Design review of an antibody Fv against a glutathione S-transferase family protein

An arginine sits on a strand among a cluster of leucines, placing a positive charge in an otherwise greasy patch of the target, a glutathione S-transferase family protein from Gammaproteobacteria. All structures here are computed, and the effect of each mutation is inferred from those predictions rather than measured.

Target sequence: MSTTLYGSSSTASLVVHWLLIELGIEHELVLLDFDRREHKAADYLALNPAGRVPTLRIDGLLLTEAAAIALYLADRHPEAGLLPAVGNPASGW

Starting Fv: VH: EVQLVESGGGLVQPGGSLRLSCAASGFSSGYSYYHWVRQAPGKGLEWVAYILTDGSQTSYADSVKGRFTISADTSKNTAYLQMNSLRAEDTAVYYCARTRDGYLPPYATLWLDPIPYWGQGTLVTVSS VL: DIQMTQSPSSLSASVGDRVTITCRASQSIFHDLAWYQQKPGKAPKLLIYSASKLQSGVPSRFSGSRSGTDFTLTISSLQPEDFATYYCQQYLSVPLTFGQGTKVEIK

A model of the two together, with the target as the first chain:
């Protein structure tokens, strides 16, 4: 259906955003303002009860934790060969 | 071609019970939600309940909680709504609806999606 | 619970008219809003998802927009087959809730 990344300026959110761009996945970006505590607001907590970023809504799924998101995207897009660059800390991630 | 066919509606007295069925065809073996949505005569749409296709997650509207039970049989690709202690205000057309199928990896949660697939509805009338 | 308030409850319009229907959420739902069309005796049909995205097979005269918690469905040039009742629906959280509906009638 649609793809939305909920994030901030954090490194984890930036990695996921970079992956969406590299994979050519059309998406919307919702930036949460931590100074205004938007990551703890009722609307965001409905998506991610831990109140953390990133959260990716894709393919009817909610994915939290950047590593899990990267694995999902790599599994769904094997043509891009992303695992050593993103999902493998031993490769010098 | 995807299709949802409801059955089991009818006339019942207050306090009675009915069991609705929703037979799904044309869907893959993936994960999605069955929904029941009802519409009283001349009124709007009201969400009733959902179930994940494997039966592992359910949710109910407050108006039916404790009286209605949603279930699914993955081997038959069918969802059910057991309606007990029926009241006059339960009179409605009951639609079965379903989100698209998806893959559910162990690190993900299926989330609520818009509902593209709808059956034609089955009428439940609760009257003395 | 998230309440969805639609306006107007009904409207009369002529073929060719631009029609605007609004829906307000009682709290932020991001863009998790769908629009459905329902004709008498028929099941609802999904028109718009994610506030502004057109469902496959839906004519381009339908569009949706969002400003904060206010959502708008627009029909740019009303056609005879567009006389129906329209519902908004939030899908951010349970319970899923619909607006009360807007009936679009021929003038």

Binder residues carry H: or L: for the heavy or light chain and are numbered sequentially along each; target residues have no prefix. At the start, CDR-H3 lies across Leu61, Leu63 and Tyr72 and pairs its backbone with those of Gly60 and Leu62. CDR-L1 reaches the patch around Tyr44, and L:Asp32 forms a salt bridge with the arginine, Arg57.

The first round tries H:p.Trp111Val in CDR-H3, where tryptophan rests against Leu47, Arg57 and Leu62 and makes the backbone hydrogen bond to Gly60. Predicted affinity is about the same, and the starting design remains the running best. Valine keeps that bond and trades Leu47 for Gly60 and Leu61, while H:Leu112 and H:Pro114 lose their contacts. The large ring appears dispensable.

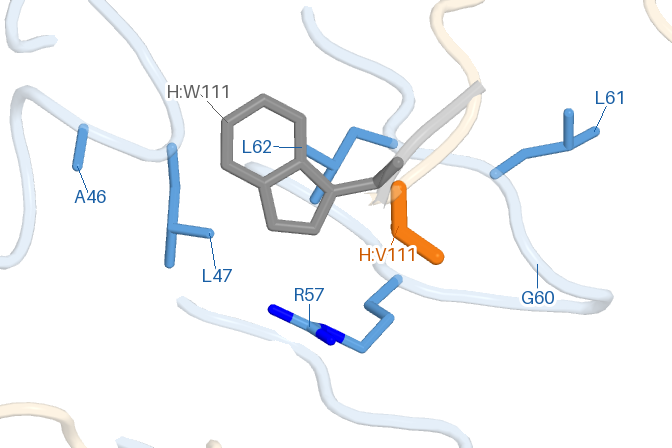
H:p.Trp111Val beside Leu47, Arg57 and Leu62, with the old side chain gray, the new one orange and target residues blue. The close-ups each come from a single predicted structure, whose polar contacts are dashed; some don't hold up in repeat predictions, and the text doesn't count them.

H:p.Trp111Val/p.Pro114Glu repeats that mutation and also replaces a CDR-H3 proline lying against Met1. The pair ranks higher and is carried forward. Valine sits as before, while glutamate only grazes Met1 and some contacts with Ser2, Leu63 and Ala68 disappear. Since valine alone was neutral, glutamate probably supplies the gain, though the contacts do not explain how.

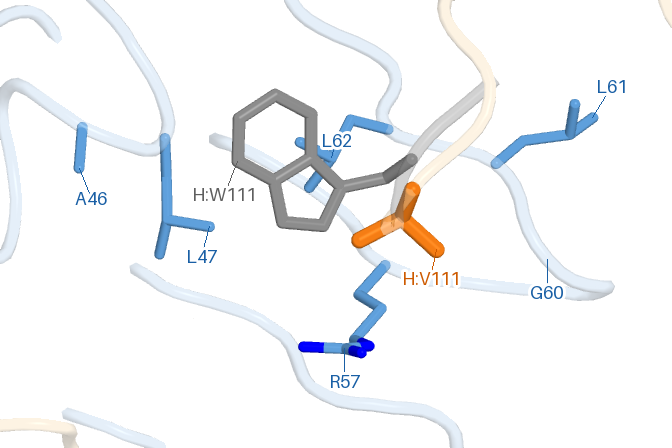
H:p.Trp111Val from the paired mutations, with Arg57, Gly60, Leu61 and Leu62.

Two aromatic residues change in H:p.Tyr107Leu/L:p.Phe30Ile. The CDR-H3 tyrosine touches Leu63 and Tyr72, and the CDR-L1 phenylalanine nestles among Tyr6, Val30, Asp43, Tyr44 and Leu47. Predicted binding is far weaker, and the variant cannot be placed reliably. Smaller aliphatic groups may cover these surfaces poorly, but the two effects cannot be separated.

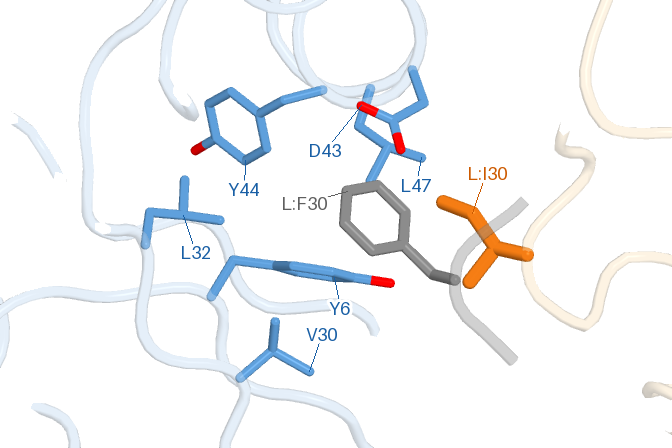
L:p.Phe30Ile among Tyr6, Val30, Tyr44 and Leu47.

H:p.Ala108Arg alters a CDR-H3 alanine that contacts Leu61. It scores far below the running best and yields no dependable pose. A long, charged side chain probably fits badly against this leucine-rich strand.

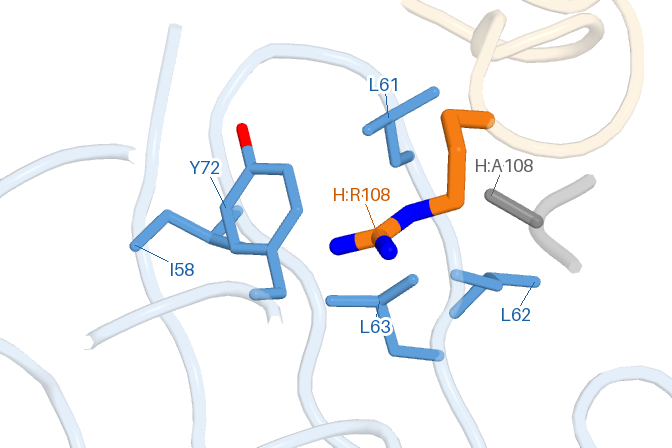
H:p.Ala108Arg overlaid on the earlier pose, near Leu61, Leu63 and Tyr72.

Further along the loop, H:p.Asp113Trp replaces an aspartate that forms a salt bridge with Arg57 in the running best. The mutation is expected to reduce affinity. Tryptophan settles against Met1 and Gly60, and contacts with Leu63 and Ser2 return elsewhere, but the added packing apparently cannot repay the lost charge pair.

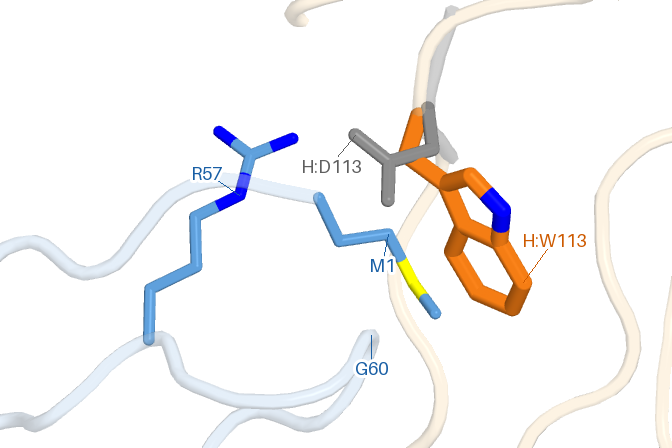
H:p.Asp113Trp with Met1, Arg57 and Gly60.

L:p.Phe30Thr changes only the phenylalanine in the patch lined by Tyr6, Val30, Tyr44 and Leu47. Predicted affinity is much lower, and the binding geometry becomes uncertain. The loss can be assigned to this position, likely because small, polar threonine cannot replace the ring's broad nonpolar face.

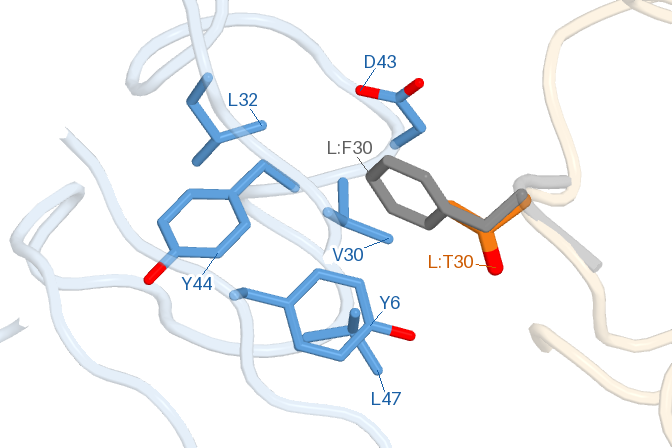
L:p.Phe30Thr overlaid on the earlier pose, among Tyr6, Val30, Tyr44 and Leu47.

H:p.Ala108Leu puts a hydrophobic side chain in place of the alanine beside Leu61. The variant ranks far lower, with no trustworthy placement. Leucine and arginine differ in chemistry yet fare alike, which suggests that the position simply lacks room.

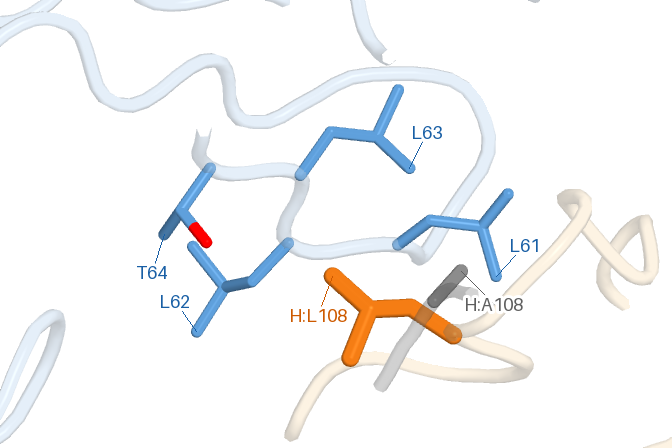
H:p.Ala108Leu overlaid on the earlier pose, beside Leu61, Leu62 and Leu63.

In CDR-L2, L:p.Ser50His replaces a serine that only brushes Ser2. The ranking is essentially unchanged, so serine stays. Histidine lies against Ser2 and Glu28 and hydrogen-bonds to both, but L:Lys53 loses its salt bridge to Glu28. One polar interaction seems to be exchanged for another.

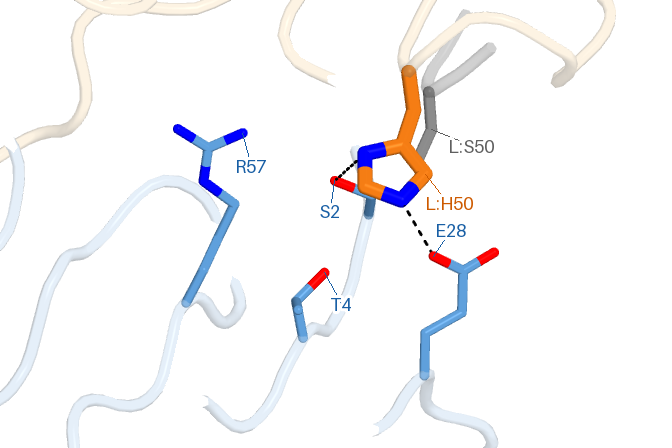
L:p.Ser50His near Ser2, Thr4 and Glu28.

H:p.Tyr103Asp swaps a CDR-H3 tyrosine resting on Tyr72 for a short acidic residue. Predicted binding is stronger, and this becomes the running best. Aspartate forms a salt bridge with nearby Arg76, a pairing that plausibly offers more than the contact between rings did.

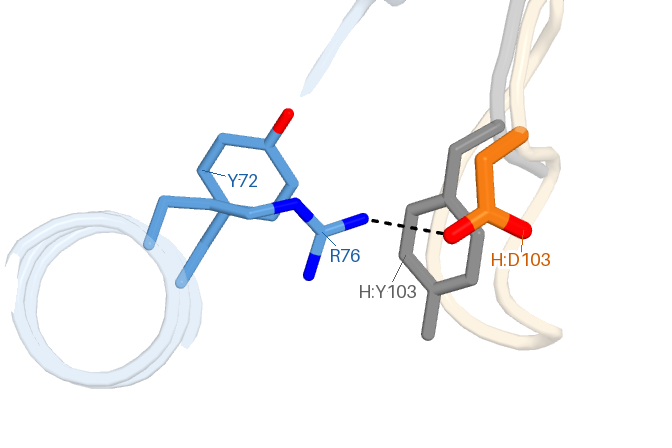
H:p.Tyr103Asp with Tyr72 and Arg76.

H:p.Asp103Ala/p.Leu112Lys changes that partner of Arg76 together with a CDR-H3 leucine whose backbone hydrogen-bonds to Arg57. The pair scores below the running best. Alanine merely skims Leu61, lysine finds no lasting contact, and H:Glu114 loses a hydrogen bond to the Met1 backbone. Either the missing salt bridge or a positive charge near Arg57 could be responsible.

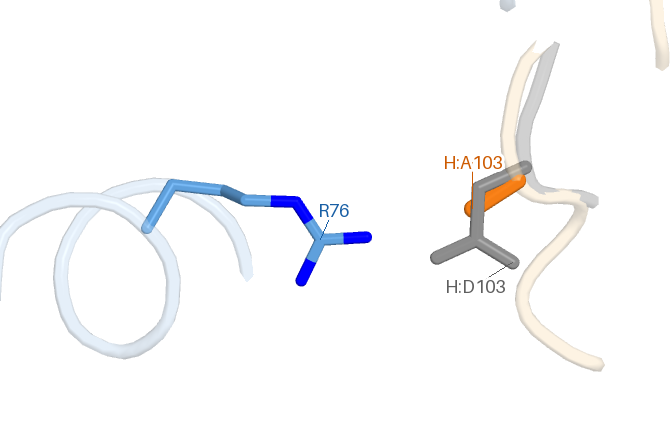
H:p.Asp103Ala beside Arg76.

H:p.Gly102Val adds a side chain at a CDR-H3 position with no consistent target contact. It is expected to enhance affinity and is kept. Valine reaches Met1 and Gly60, so it probably fills unused space, and it may also make the loop less flexible.

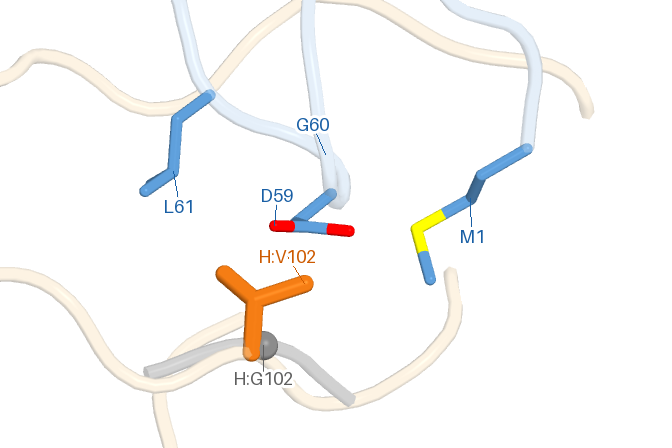
H:p.Gly102Val near Met1, Asp59, Gly60 and Leu61.

The next round combines H:p.Asp103Leu/L:p.Leu92Arg. The aspartate now only lightly touches Leu61 and Arg76, while the CDR-L3 leucine lies on Asp43, Ala46 and Leu47. Predicted affinity is far lower, and no reliable pose emerges. Arginine may suit that largely nonpolar helix face poorly, although removing the aspartate could also contribute.

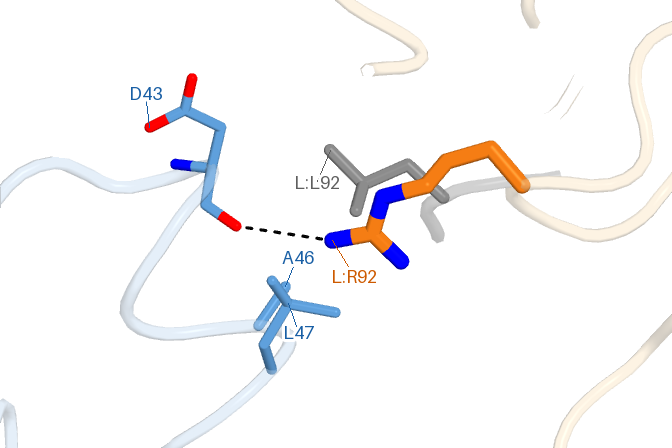
L:p.Leu92Arg with Asp43, Ala46 and Leu47.

H:p.Glu114Pro restores the original proline where glutamate makes glancing contact with Met1. The reversion ranks lower. Proline has no stable contact, H:Leu112 and H:Asp113 both release Arg57, and the framework residue L:Tyr49 leaves Met1. This agrees with the second round and suggests that proline's constrained backbone hinders the neighbouring residues.

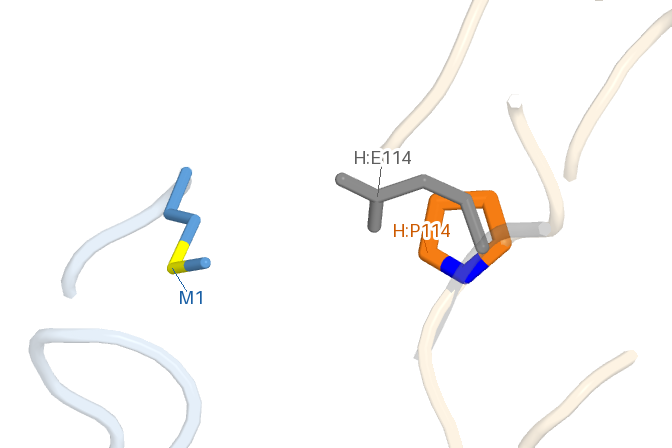
H:p.Glu114Pro beside Met1.

H:p.Thr109Val/p.Glu114Leu makes two CDR-H3 positions nonpolar: the threonine whose backbone pairs with Leu62, and the same glutamate near Met1. The variant scores far below the running best. The Leu62 bond survives, leucine still grazes Met1, and L:Tyr49 gains a hydrogen bond to the Met1 backbone. However, H:Asp113 loses Arg57, H:Val102 loses Gly60 and H:Ala108 loses Leu63. The loop appears to shift, and either mutation could be the cause.

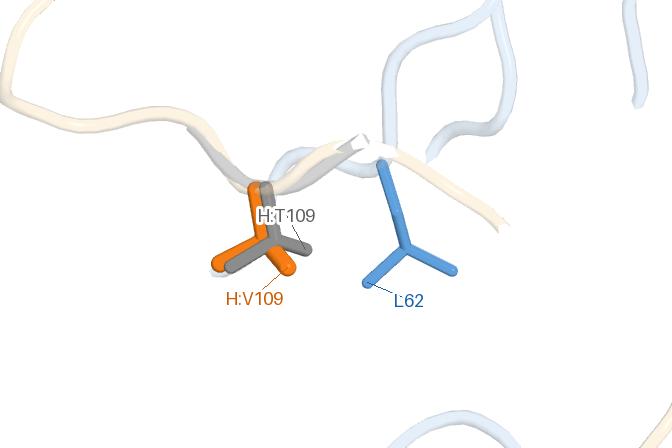
H:p.Thr109Val beside Leu62.

H:p.Leu112Arg/L:p.Phe30Pro replaces the leucine whose backbone bonds to Arg57 and the phenylalanine in the patch around Tyr44. Predicted binding is much weaker. Arginine loses the bond and only brushes Ala46 and Arg57, while proline retains Asp43 alone. Vacating the patch fits the earlier losses at L:Phe30, though repulsion from Arg57 may add to the cost.

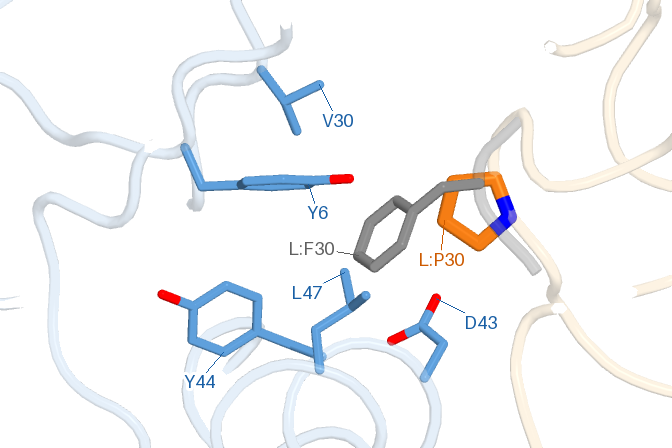
L:p.Phe30Pro among Tyr6, Val30, Asp43, Tyr44 and Leu47.

H:p.Leu110Val/L:p.His31Phe shortens a CDR-H3 leucine in marginal contact with Gly60 and Leu61, and replaces a CDR-L1 histidine that touches and hydrogen-bonds to Thr4. Predicted affinity is higher, and both mutations are kept. Valine remains peripheral, while phenylalanine lies against Glu28 and Val30. In addition, L:Ser50 gains a hydrogen bond to Ser2 and L:Lys53 a salt bridge to Glu26. The new contacts are on the light chain, but neither mutation is tested alone.

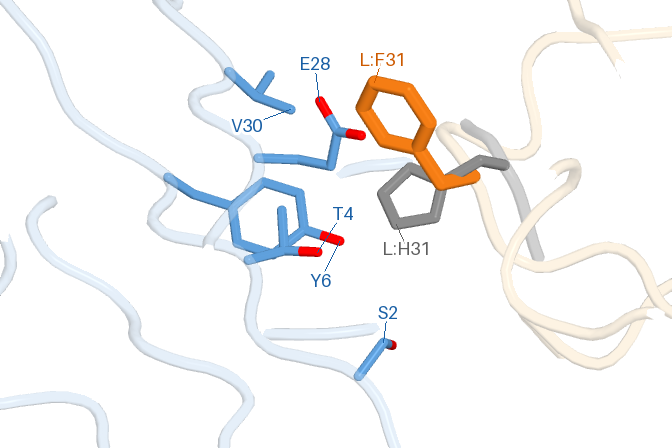
L:p.His31Phe near Thr4, Glu28 and Val30.

This last variant is the best overall and ranks far higher than the start, with a confidently predicted interface. It carries H:p.Gly102Val/p.Tyr103Asp/p.Leu110Val/p.Trp111Val/p.Pro114Glu and L:p.His31Phe.

Final Fv: VH: EVQLVESGGGLVQPGGSLRLSCAASGFSSGYSYYHWVRQAPGKGLEWVAYILTDGSQTSYADSVKGRFTISADTSKNTAYLQMNSLRAEDTAVYYCARTRDVDLPPYATVVLDEIPYWGQGTLVTVSS VL: DIQMTQSPSSLSASVGDRVTITCRASQSIFFDLAWYQQKPGKAPKLLIYSASKLQSGVPSRFSGSRSGTDFTLTISSLQPEDFATYYCQQYLSVPLTFGQGTKVEIK

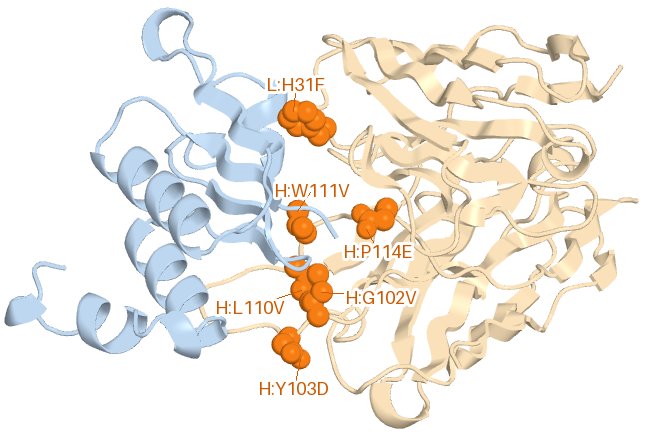
The final complex, with the target pale blue, the binder pale orange and side chains that differ from the start as orange spheres.

The predictions favor a binder whose CDR-H3 pairs its backbone with Gly60 and Leu62 through H:Val111 and H:Thr109, while H:Pro105, H:Tyr107 and a small H:Ala108 cover Leu61, Leu63 and Tyr72. They favor a compact hydrophobic residue at H:102, aspartate at H:103 near Arg76 (though that salt bridge does not persist), and glutamate over proline at H:114. Arg57 is best met by acidic side chains, here H:Asp113 and L:Asp32. On the light chain, the preferred design keeps the aromatic L:Phe30 in the patch around Tyr44 and nonpolar L:Leu92 against Ala46 and Leu47, with L:Phe31 supported only alongside H:Val110.

The clearest things to avoid are bulk at H:108, loss of the ring at L:30 and loss of the acid at H:113. Positive charges at H:112 or L:92, and nonpolar replacements at H:109 and H:114 together, also look unfavorable, although that evidence comes only from combined mutations.